Q: The target is a LysR family transcriptional regulator from Hymenobacter: MHISHLLRTDVSFRINGGLWVETTDAQRLIGVLRLDLLTHIQSLGSITKAAKQMGMSYKKAWELVSSLNALAARPLVMTTAGGRRGGGAEVTAEGQQLIQEFFTLQVRFEEFLRAEAARVL

The starting nanobody, numbered sequentially along its chain, is: QVQLVESGGGLVQAGGSLRLSCAASGYTFSDYHMGWFRQAPGKEREGVAAMDNDGRVKLYADSVKGRFTISRDKGKNTVYLQMDSLKPEDTATYYCAAGKSITFIQSSAHWGQGTQVTVSS

Structure prediction before any mutation:
């Protein structure tokens, strides 16, 4: 199928889409937002610092972490008491594996979209 | 604008080593995640390595773990891919990418033009 004849020749087009993992009743586990959040938590050791880096509220970041852990067989993020400068967060081995596996899946998805655009556009 | 220039590719015998460099300009280096991708003739592009903007989280494809190392030099705005124990199947064009998301989504990522790596048996 080719749609290039339906489109302006002086405009560049691409195929775009989103990818996420969810339950069959559409409760989202992970997509780009949660992957980036986990990555920052692993790097910074703090949900508060990760939220700040991403420009989101602490409340939102905590809700996302809680929803991830609720769907996981084992915790993906572990927290310690302390709060201010003292507490922290750790991405578990399971969380690190999820980061790696979703990264790999997302890269393949983006390449699929690029390849289909060359065929269709 | 953001520009990425890869270098360090070449011909090397199996078991050898190469170090790829990606010089970045036109952006605040600490704002971007950096990645290396590769594409062999007749194959889809695949993720090789990625590193978060702070340089603390590093992700690798299973096929290169233990052989390849991603690193950065903030002072030179440069990202490296150290490739050791090279195999013929590592032959590909290698691309550097910079993105605000570790997934390097097409709409938010910048890509270099690539450098060729050829590994002879």
């Amino acid at each position: 199928m080719h749609i290039s004849h339906l489109l302006r020749t002086d405009v560049s087009f691409r195929i775009n889409g989103g990818l996420w993992v969810e339950t069959t009743d559409a409760q989202r586990l992970i997509g780009v937002l949660r992957l980036d959040l986990l990555t920052h938590i692993q790097s910074l050791g703090s949900i508060t610092k990760a939220a700040k880096q991403m420009g989101m509220s602490y409340k939102k970041a905590w809700e996302l972490v809680s929803s991830l852990n609720a769907l996981a067989a084992r915790p993906l993020v572990m927290t310690t008491a302390g709060g201010r400068r003292g507490g922290g967060a750790e991405v578990t081995a399971e969380g690190q594996q999820l980061i790696q596996e979703f990264f790999t899946l997302q890269v393949r998805f983006e390449e699929f979209l690029r390849a289909e655009a060359a065929r269709v556009l | 604008q953001v520009q990425l220039v890869e270098s360090g590719g070449g011909l090397v015998q199996a078991g050898g080593s190469l170090r790829l460099s990606c010089a970045a300009s036109g952006y605040t280096f600490s704002d971007y995640h950096m990645g290396w991708f590769r594409q062999a003739p007749g194959k889809e592009r695949e993720g090789v390595a990625a590193m978060d903007n702070d340089g603390r989280v590093k992700l690798y494809a299973d096929s290169v773990k233990g052989r390849f190392t991603i690193s950065r030099d903030k002072g030179k705005n440069t990202v490296y891919l150290q490739m050791d124990s090279l195999k013929p199947e590592d032959t590909a064009t290698y691309y550097c990418a910079a993105g605000k998301s570790i997934t390097f989504i097409q709409s938010s990522a910048h890509w270099g033009q690539g450098t060729q790596v050829t590994v002879s048996s």

A: All structures and changes in binding described here are computational predictions rather than experimental observations.

Q: What happens with Ile102Leu, Phe104Ser and Gln106Gly in the binder's CDR3 loop?

A: Together they are predicted to strengthen binding, and all three are carried forward. Leu102 keeps the backbone hydrogen bond to target Asp36 but lies against target Thr39 instead of Leu35. Position 104 leaves target Phe103 for Val32 and Gln106, and Gly106 gains a backbone bond to target Glu110. Binder Thr103 shifts from target Val32 and Gln106 to Leu35 and hydrogen-bonds to Asp36, suggesting that smaller neighbors let the loop settle differently.

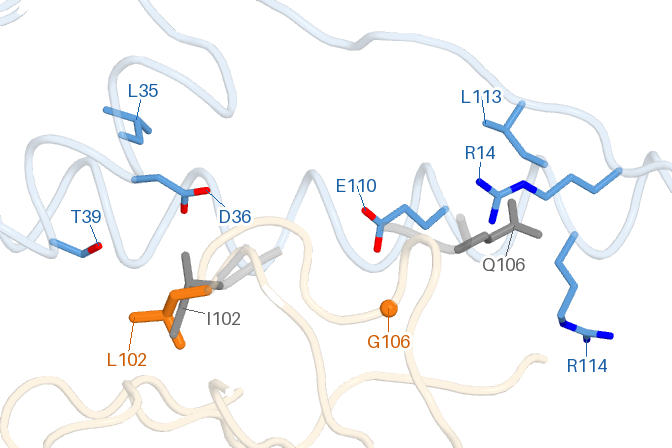
Ile102Leu and Gln106Gly, with old side chains gray, new ones orange, and target residues including Asp36, Thr39 and Glu110 blue. In every panel, a dashed line is a polar contact in that particular model; the text goes by what most predictions agree on, which may be fewer bonds.

Q: How about adding Arg56Thr in CDR2, with Leu102Val, Gly106Arg and Ser108Thr in CDR3?

A: Predicted affinity decreases sharply, so the mutant is dropped. The original residues hydrogen-bond to target Ser43, Asp36, Glu110 and Arg14, respectively. The mutant cannot be placed reliably on the target, so which bonds suffer is unknown.

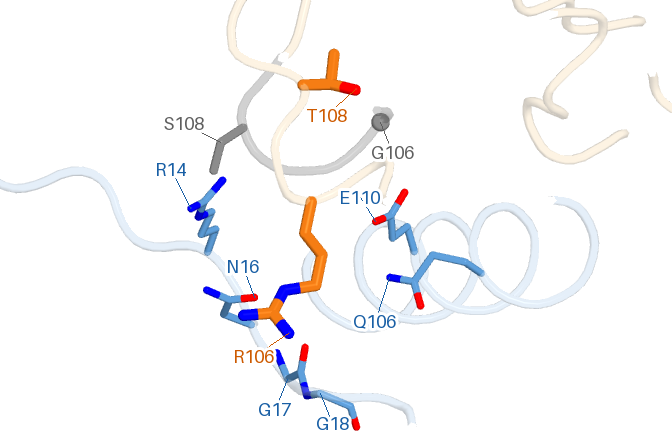
Gly106Arg and Ser108Thr, overlaid on the earlier design's pose, near target Arg14, Gln106 and Glu110.

Q: And Arg56Ala with Ser104Asn?

A: This pair is predicted to weaken binding and is not kept. Ala56 still touches target Ser43 but lacks arginine's hydrogen bond to its backbone. Asn104 adds a bond to target Gln106, yet binder Arg45 loses its salt bridge to target Glu111, and binder Gly106 its bond to target Glu110. The losses seem to outweigh the gain.

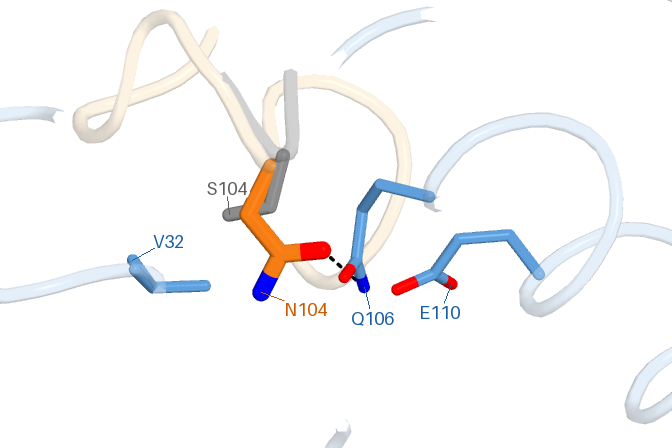
Ser104Asn beside target Val32, Gln106 and Glu110.

Q: What about Arg56His and Leu59Val in CDR2, plus Ser101Tyr and Thr103Ile in CDR3?

A: They are predicted to weaken binding greatly and are discarded. No dependable structure emerges, but the replacements remove the hydroxyls with which binder Ser101 and Thr103 bond to target Asp36. They also shorten binder Leu59, which rests against target Ile99, Gln100 and Phe103. Either change could matter.

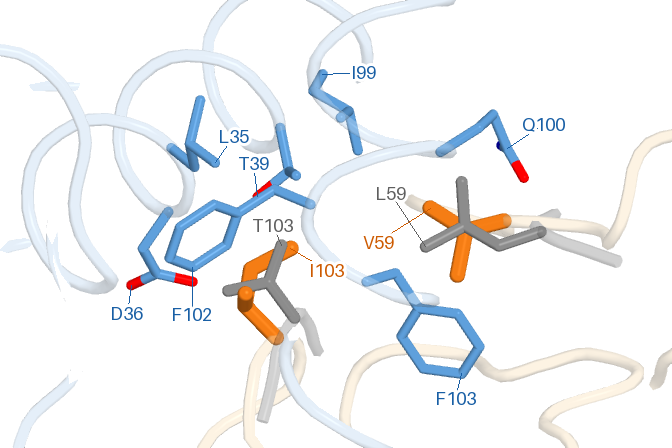
Thr103Ile and Leu59Val among target Leu35, Asp36, Ile99 and Phe103.

Q: What do Ser101Asn and Leu102Val do?

A: Predicted affinity decreases steeply, leaving the best design so far unchanged. Both original residues bond to target Asp36, Ser101 through its side chain and Leu102 through its backbone. A longer amide beside a beta-branched valine may spoil that geometry, though the new contacts are too uncertain to tell.

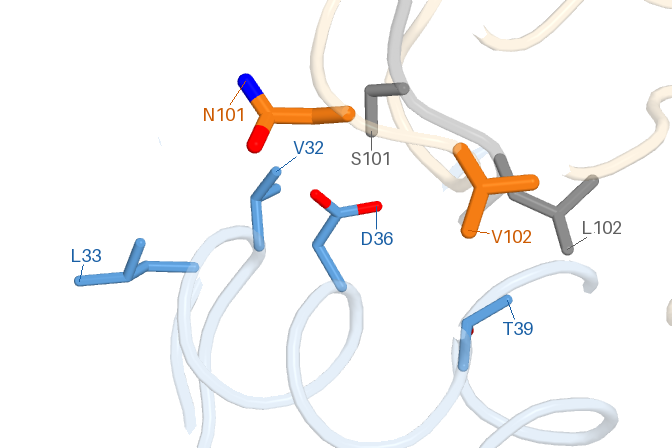
Leu102Val and Ser101Asn near target Val32, Asp36 and Thr39.

Q: How does the mutant with Asp52Asn and Arg56Lys in CDR2, and Thr103Leu and Ile105Leu in CDR3, fare?

A: Predicted affinity increases, making this the best design so far. Asn52 and Lys56 preserve the hydrogen bonds to target Ser43, while Leu105 only grazes the target. Leu103 gives up threonine's side-chain bond to target Asp36 but keeps the backbone one, and adds target Val32 and Phe103 to its contacts with Leu35 and Phe102. Filling this hydrophobic patch plausibly helps, although no replacement is isolated.

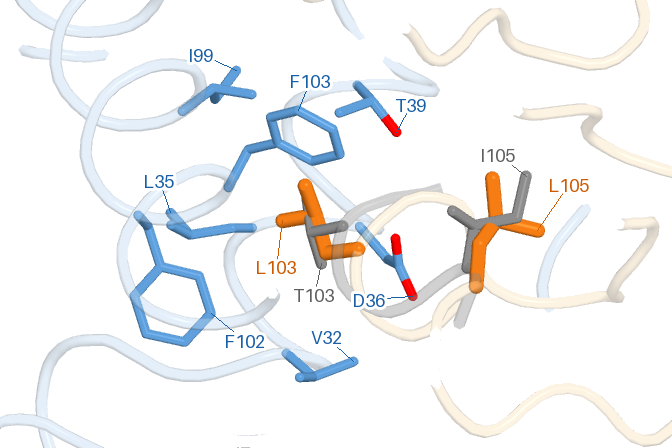
Thr103Leu and Ile105Leu with target Val32, Leu35, Phe102 and Phe103.

Q: What follows from Asp54Arg and Val57Leu in CDR2, with Leu103Glu and Gly106His?

A: The set is predicted to weaken binding severely and is left behind. Without a trustworthy pose the cause is uncertain, but Glu103 would bring a charge to the hydrophobic patch, and Arg54 replaces an aspartate that bonds to target Ser43.

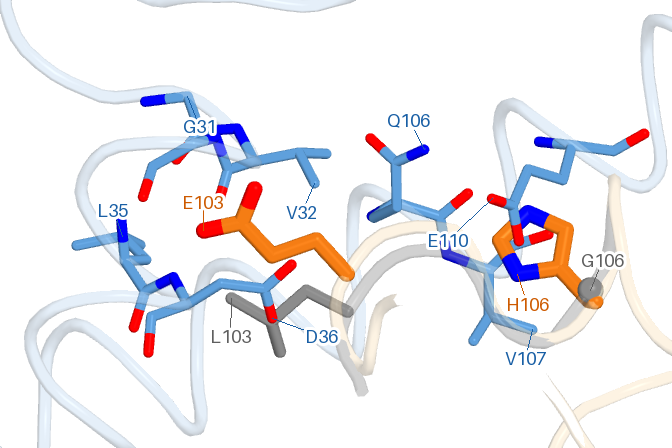
Leu103Glu and Gly106His, superimposed on the earlier design's pose, near target Val32, Leu35 and Glu110.

Q: And Leu102Ile, Ser104Leu, Leu105Ile and Ser107Gly, all in CDR3?

A: Predicted affinity is essentially unchanged, so none is adopted. Leu104 adds contact with target Gln106, and Gly107 meets target Glu110 through a backbone bond instead of packing. Meanwhile, binder positions 102 and 103 lose their backbone bonds to target Asp36, perhaps cancelling any gain.

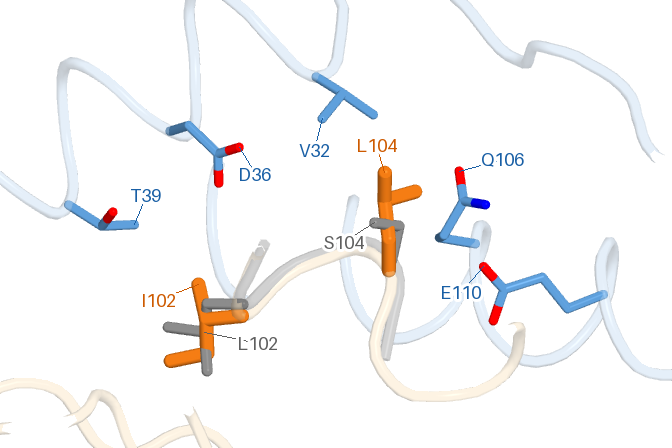
Ser104Leu and Leu102Ile alongside target Val32, Asp36, Thr39 and Gln106.

Q: What about Leu102Val with Leu103Arg?

A: There is a large decrease in predicted affinity, and both leucines stay. No credible complex is available to explain it. Charged arginine probably suits target Leu35, Phe102 and Phe103 poorly, but Val102 also appears in earlier mutants that fare badly and may share responsibility.

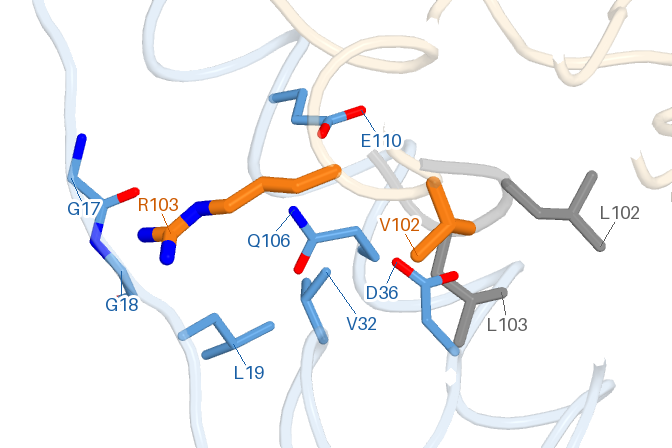
Leu103Arg and Leu102Val, laid onto the earlier design's pose, near target Val32, Asp36 and Gln106.

Q: Do Asn53Asp and Val57Tyr in CDR2, with Leu102Ile and Ser107Thr, change anything?

A: Predicted binding stays about level, and the best design so far stands. Asp53 gains a hydrogen bond to target His40, the larger Tyr57 reaches target Ile99, and Thr107 keeps serine's contacts. Against that, binder positions 102 and 103 again lose their backbone bonds to target Asp36, and binder Arg45 loses its salt bridge to target Glu111.

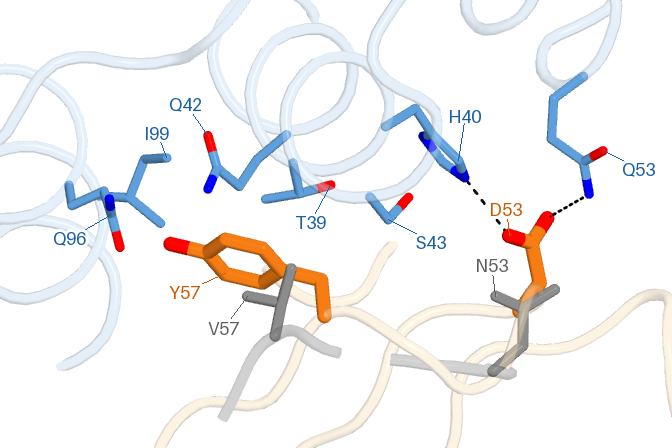
Val57Tyr and Asn53Asp with target Thr39, His40, Gln42 and Ile99.

Q: What is the effect of His33Leu in CDR1, together with Val57Ala and Leu105Met?

A: They are predicted to weaken binding markedly and are set aside. Binder His33 and Leu105 only brush the target, whereas Val57 sits against target Thr39 and Gln42. Alanine may be too short to do that, but the mutant's placement is unresolved.

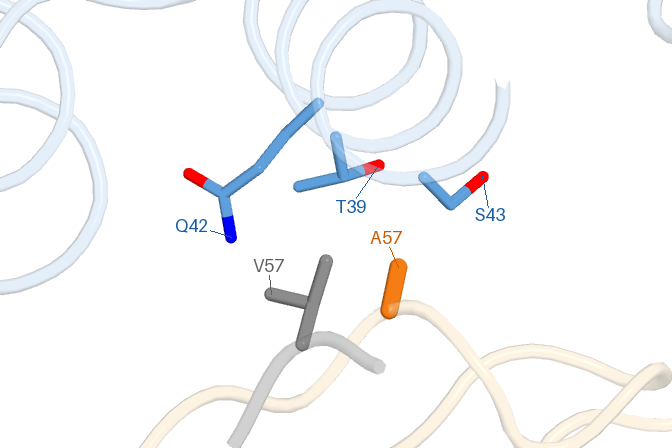
Val57Ala next to target Thr39, Gln42 and Ser43.

Q: And Ser104Glu with Ser108Tyr in CDR3?

A: This pair is predicted to strengthen binding, and both are kept. Local contacts do not explain why: Glu104 touches target Val32 as serine does, and position 108 has no stable target contact either way. In the binder framework, Glu44 gains packing against target Arg114 and Ala115, and Arg45 against target Arg114. However, the links from binder Phe37, Arg45 and Gly106 to target Val107, Glu111 and Glu110, respectively, disappear.

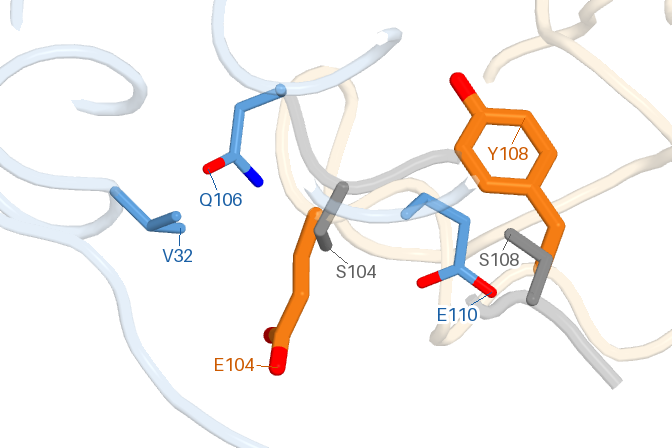
Ser104Glu and Ser108Tyr, shown with target Val32, Gln106 and Glu110.

Q: How about Asn52Gly, Leu102Ile, Leu103Thr and Leu105Ile?

A: Predicted affinity decreases greatly, so these are dropped. The new pose is unreliable, but glycine cannot supply Asn52's side-chain bond to target Ser43, and threonine offers the hydrophobic patch less surface. Binder Leu105 now nestles against target Phe103, Gln106 and Val107 in the best design so far, a fit isoleucine might disturb.

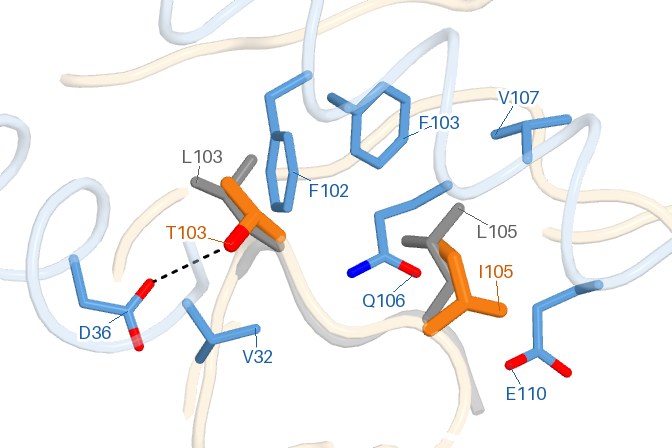
Leu103Thr and Leu105Ile amid target Phe102, Phe103, Gln106 and Val107.

Q: What comes of Ala50Gly and Leu59Ser in CDR2, with Leu102Ile?

A: The mutant is predicted to bind far more weakly and is rejected. Binder Ala50 and Leu59 both touch target Phe103, with Leu59 also covering target Ile99 and Gln100. Trimming them probably strips away nonpolar packing, though there is no firm structure to confirm it.

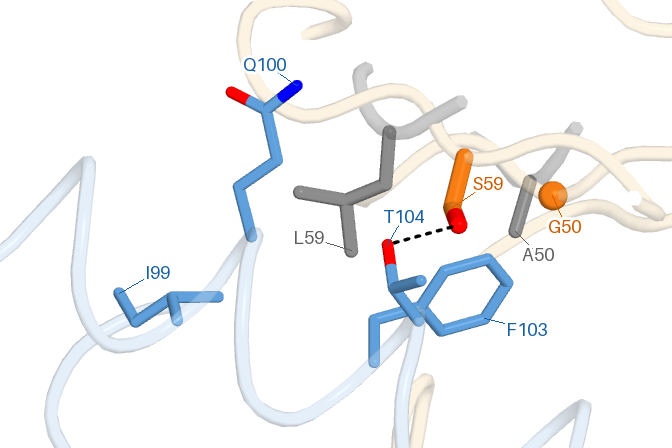
Leu59Ser and Ala50Gly near target Ile99, Gln100 and Phe103.

Q: What do His33Tyr and Leu105Tyr do?

A: They are predicted to weaken binding substantially, and neither is retained. Tyr33 skims target His40, much as histidine does. Tyr105 leaves target Phe103 and Gln106 for Glu110 and Glu111, hydrogen-bonding to the latter, while the framework's packing against target Arg114 and Ala115 is lost. The new bond apparently cannot repay the displaced packing.

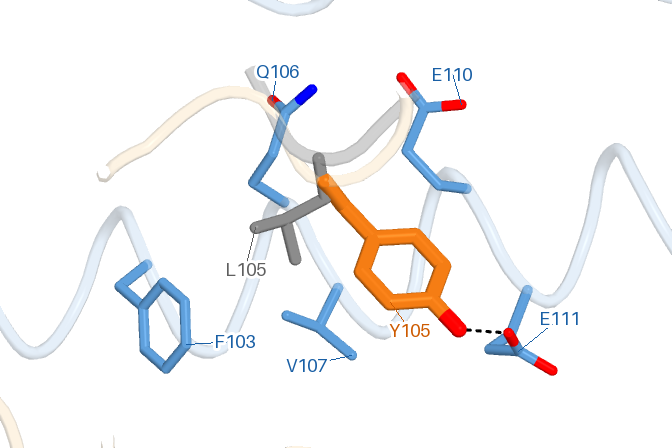
Leu105Tyr with target Phe103, Val107, Glu110 and Glu111.

Q: And Leu103Trp with Glu104Met?

A: Predicted affinity decreases, so the best design so far holds. Trp103 touches more of the target, including Val32 and Ile99, but loses the backbone bond to target Asp36. Binder Ser101 also loses its bond to that aspartate, and Met104 hardly reaches target Val32. The bulky ring may push the loop off its polar anchor.

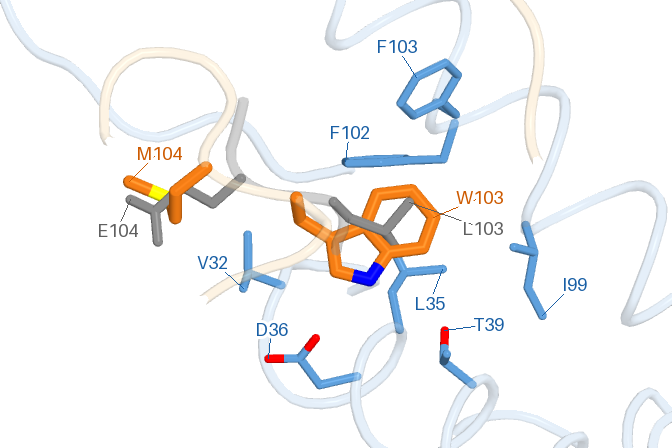
Leu103Trp and Glu104Met among target Val32, Asp36, Ile99 and Phe103.

Q: Which design is best overall?

A: It carries Asp52Asn, Arg56Lys, Ile102Leu, Thr103Leu, Phe104Glu, Ile105Leu, Gln106Gly and Ser108Tyr, and is predicted to bind far more strongly than the start, with a confidently modelled interface: QVQLVESGGGLVQAGGSLRLSCAASGYTFSDYHMGWFRQAPGKEREGVAAMNNDGKVKLYADSVKGRFTISRDKGKNTVYLQMDSLKPEDTATYYCAAGKSLLELGSYAHWGQGTQVTVSS

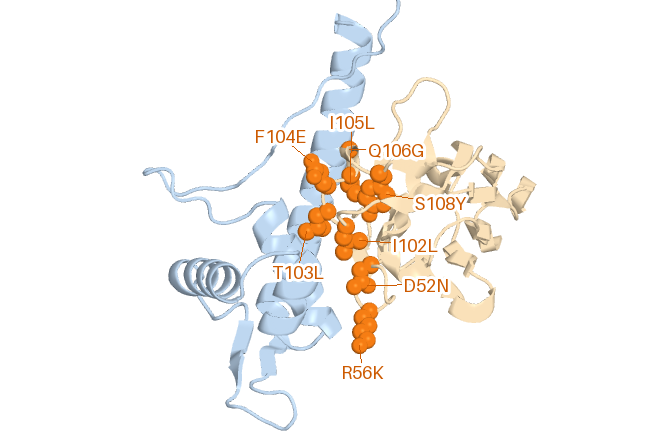
The whole final complex, with the target pale blue, the binder pale orange and side chains that differ from the start as orange spheres.

Q: What does this target want from a binder?

A: The predictions favor medium-sized hydrophobic side chains against its helices. Binder Leu103 covers target Leu35, Phe102 and Phe103, and binder Ala50, Leu59 and Leu105 also gather around target Phe103. Binder Val57 and Leu102 cover target Thr39.

They also favor polar anchors around that core: binder Ser101 and the Leu103 backbone for target Asp36, and binder Asn52, Asp54 and Lys56 for target Ser43. Binder Gly106 contributes a backbone bond to target Arg14, while binder Glu104 and Tyr108 help as a pair for unclear reasons.

They disfavor mutants with charged or very bulky residues at binder position 103, valine at 102, tyrosine at 105, larger residues at 101, or smaller ones at 50, 57 and 59. Because the replacements come in groups, each preference is an inference. Extra contacts bring no predicted gain in the mutants that also give up backbone bonds to target Asp36.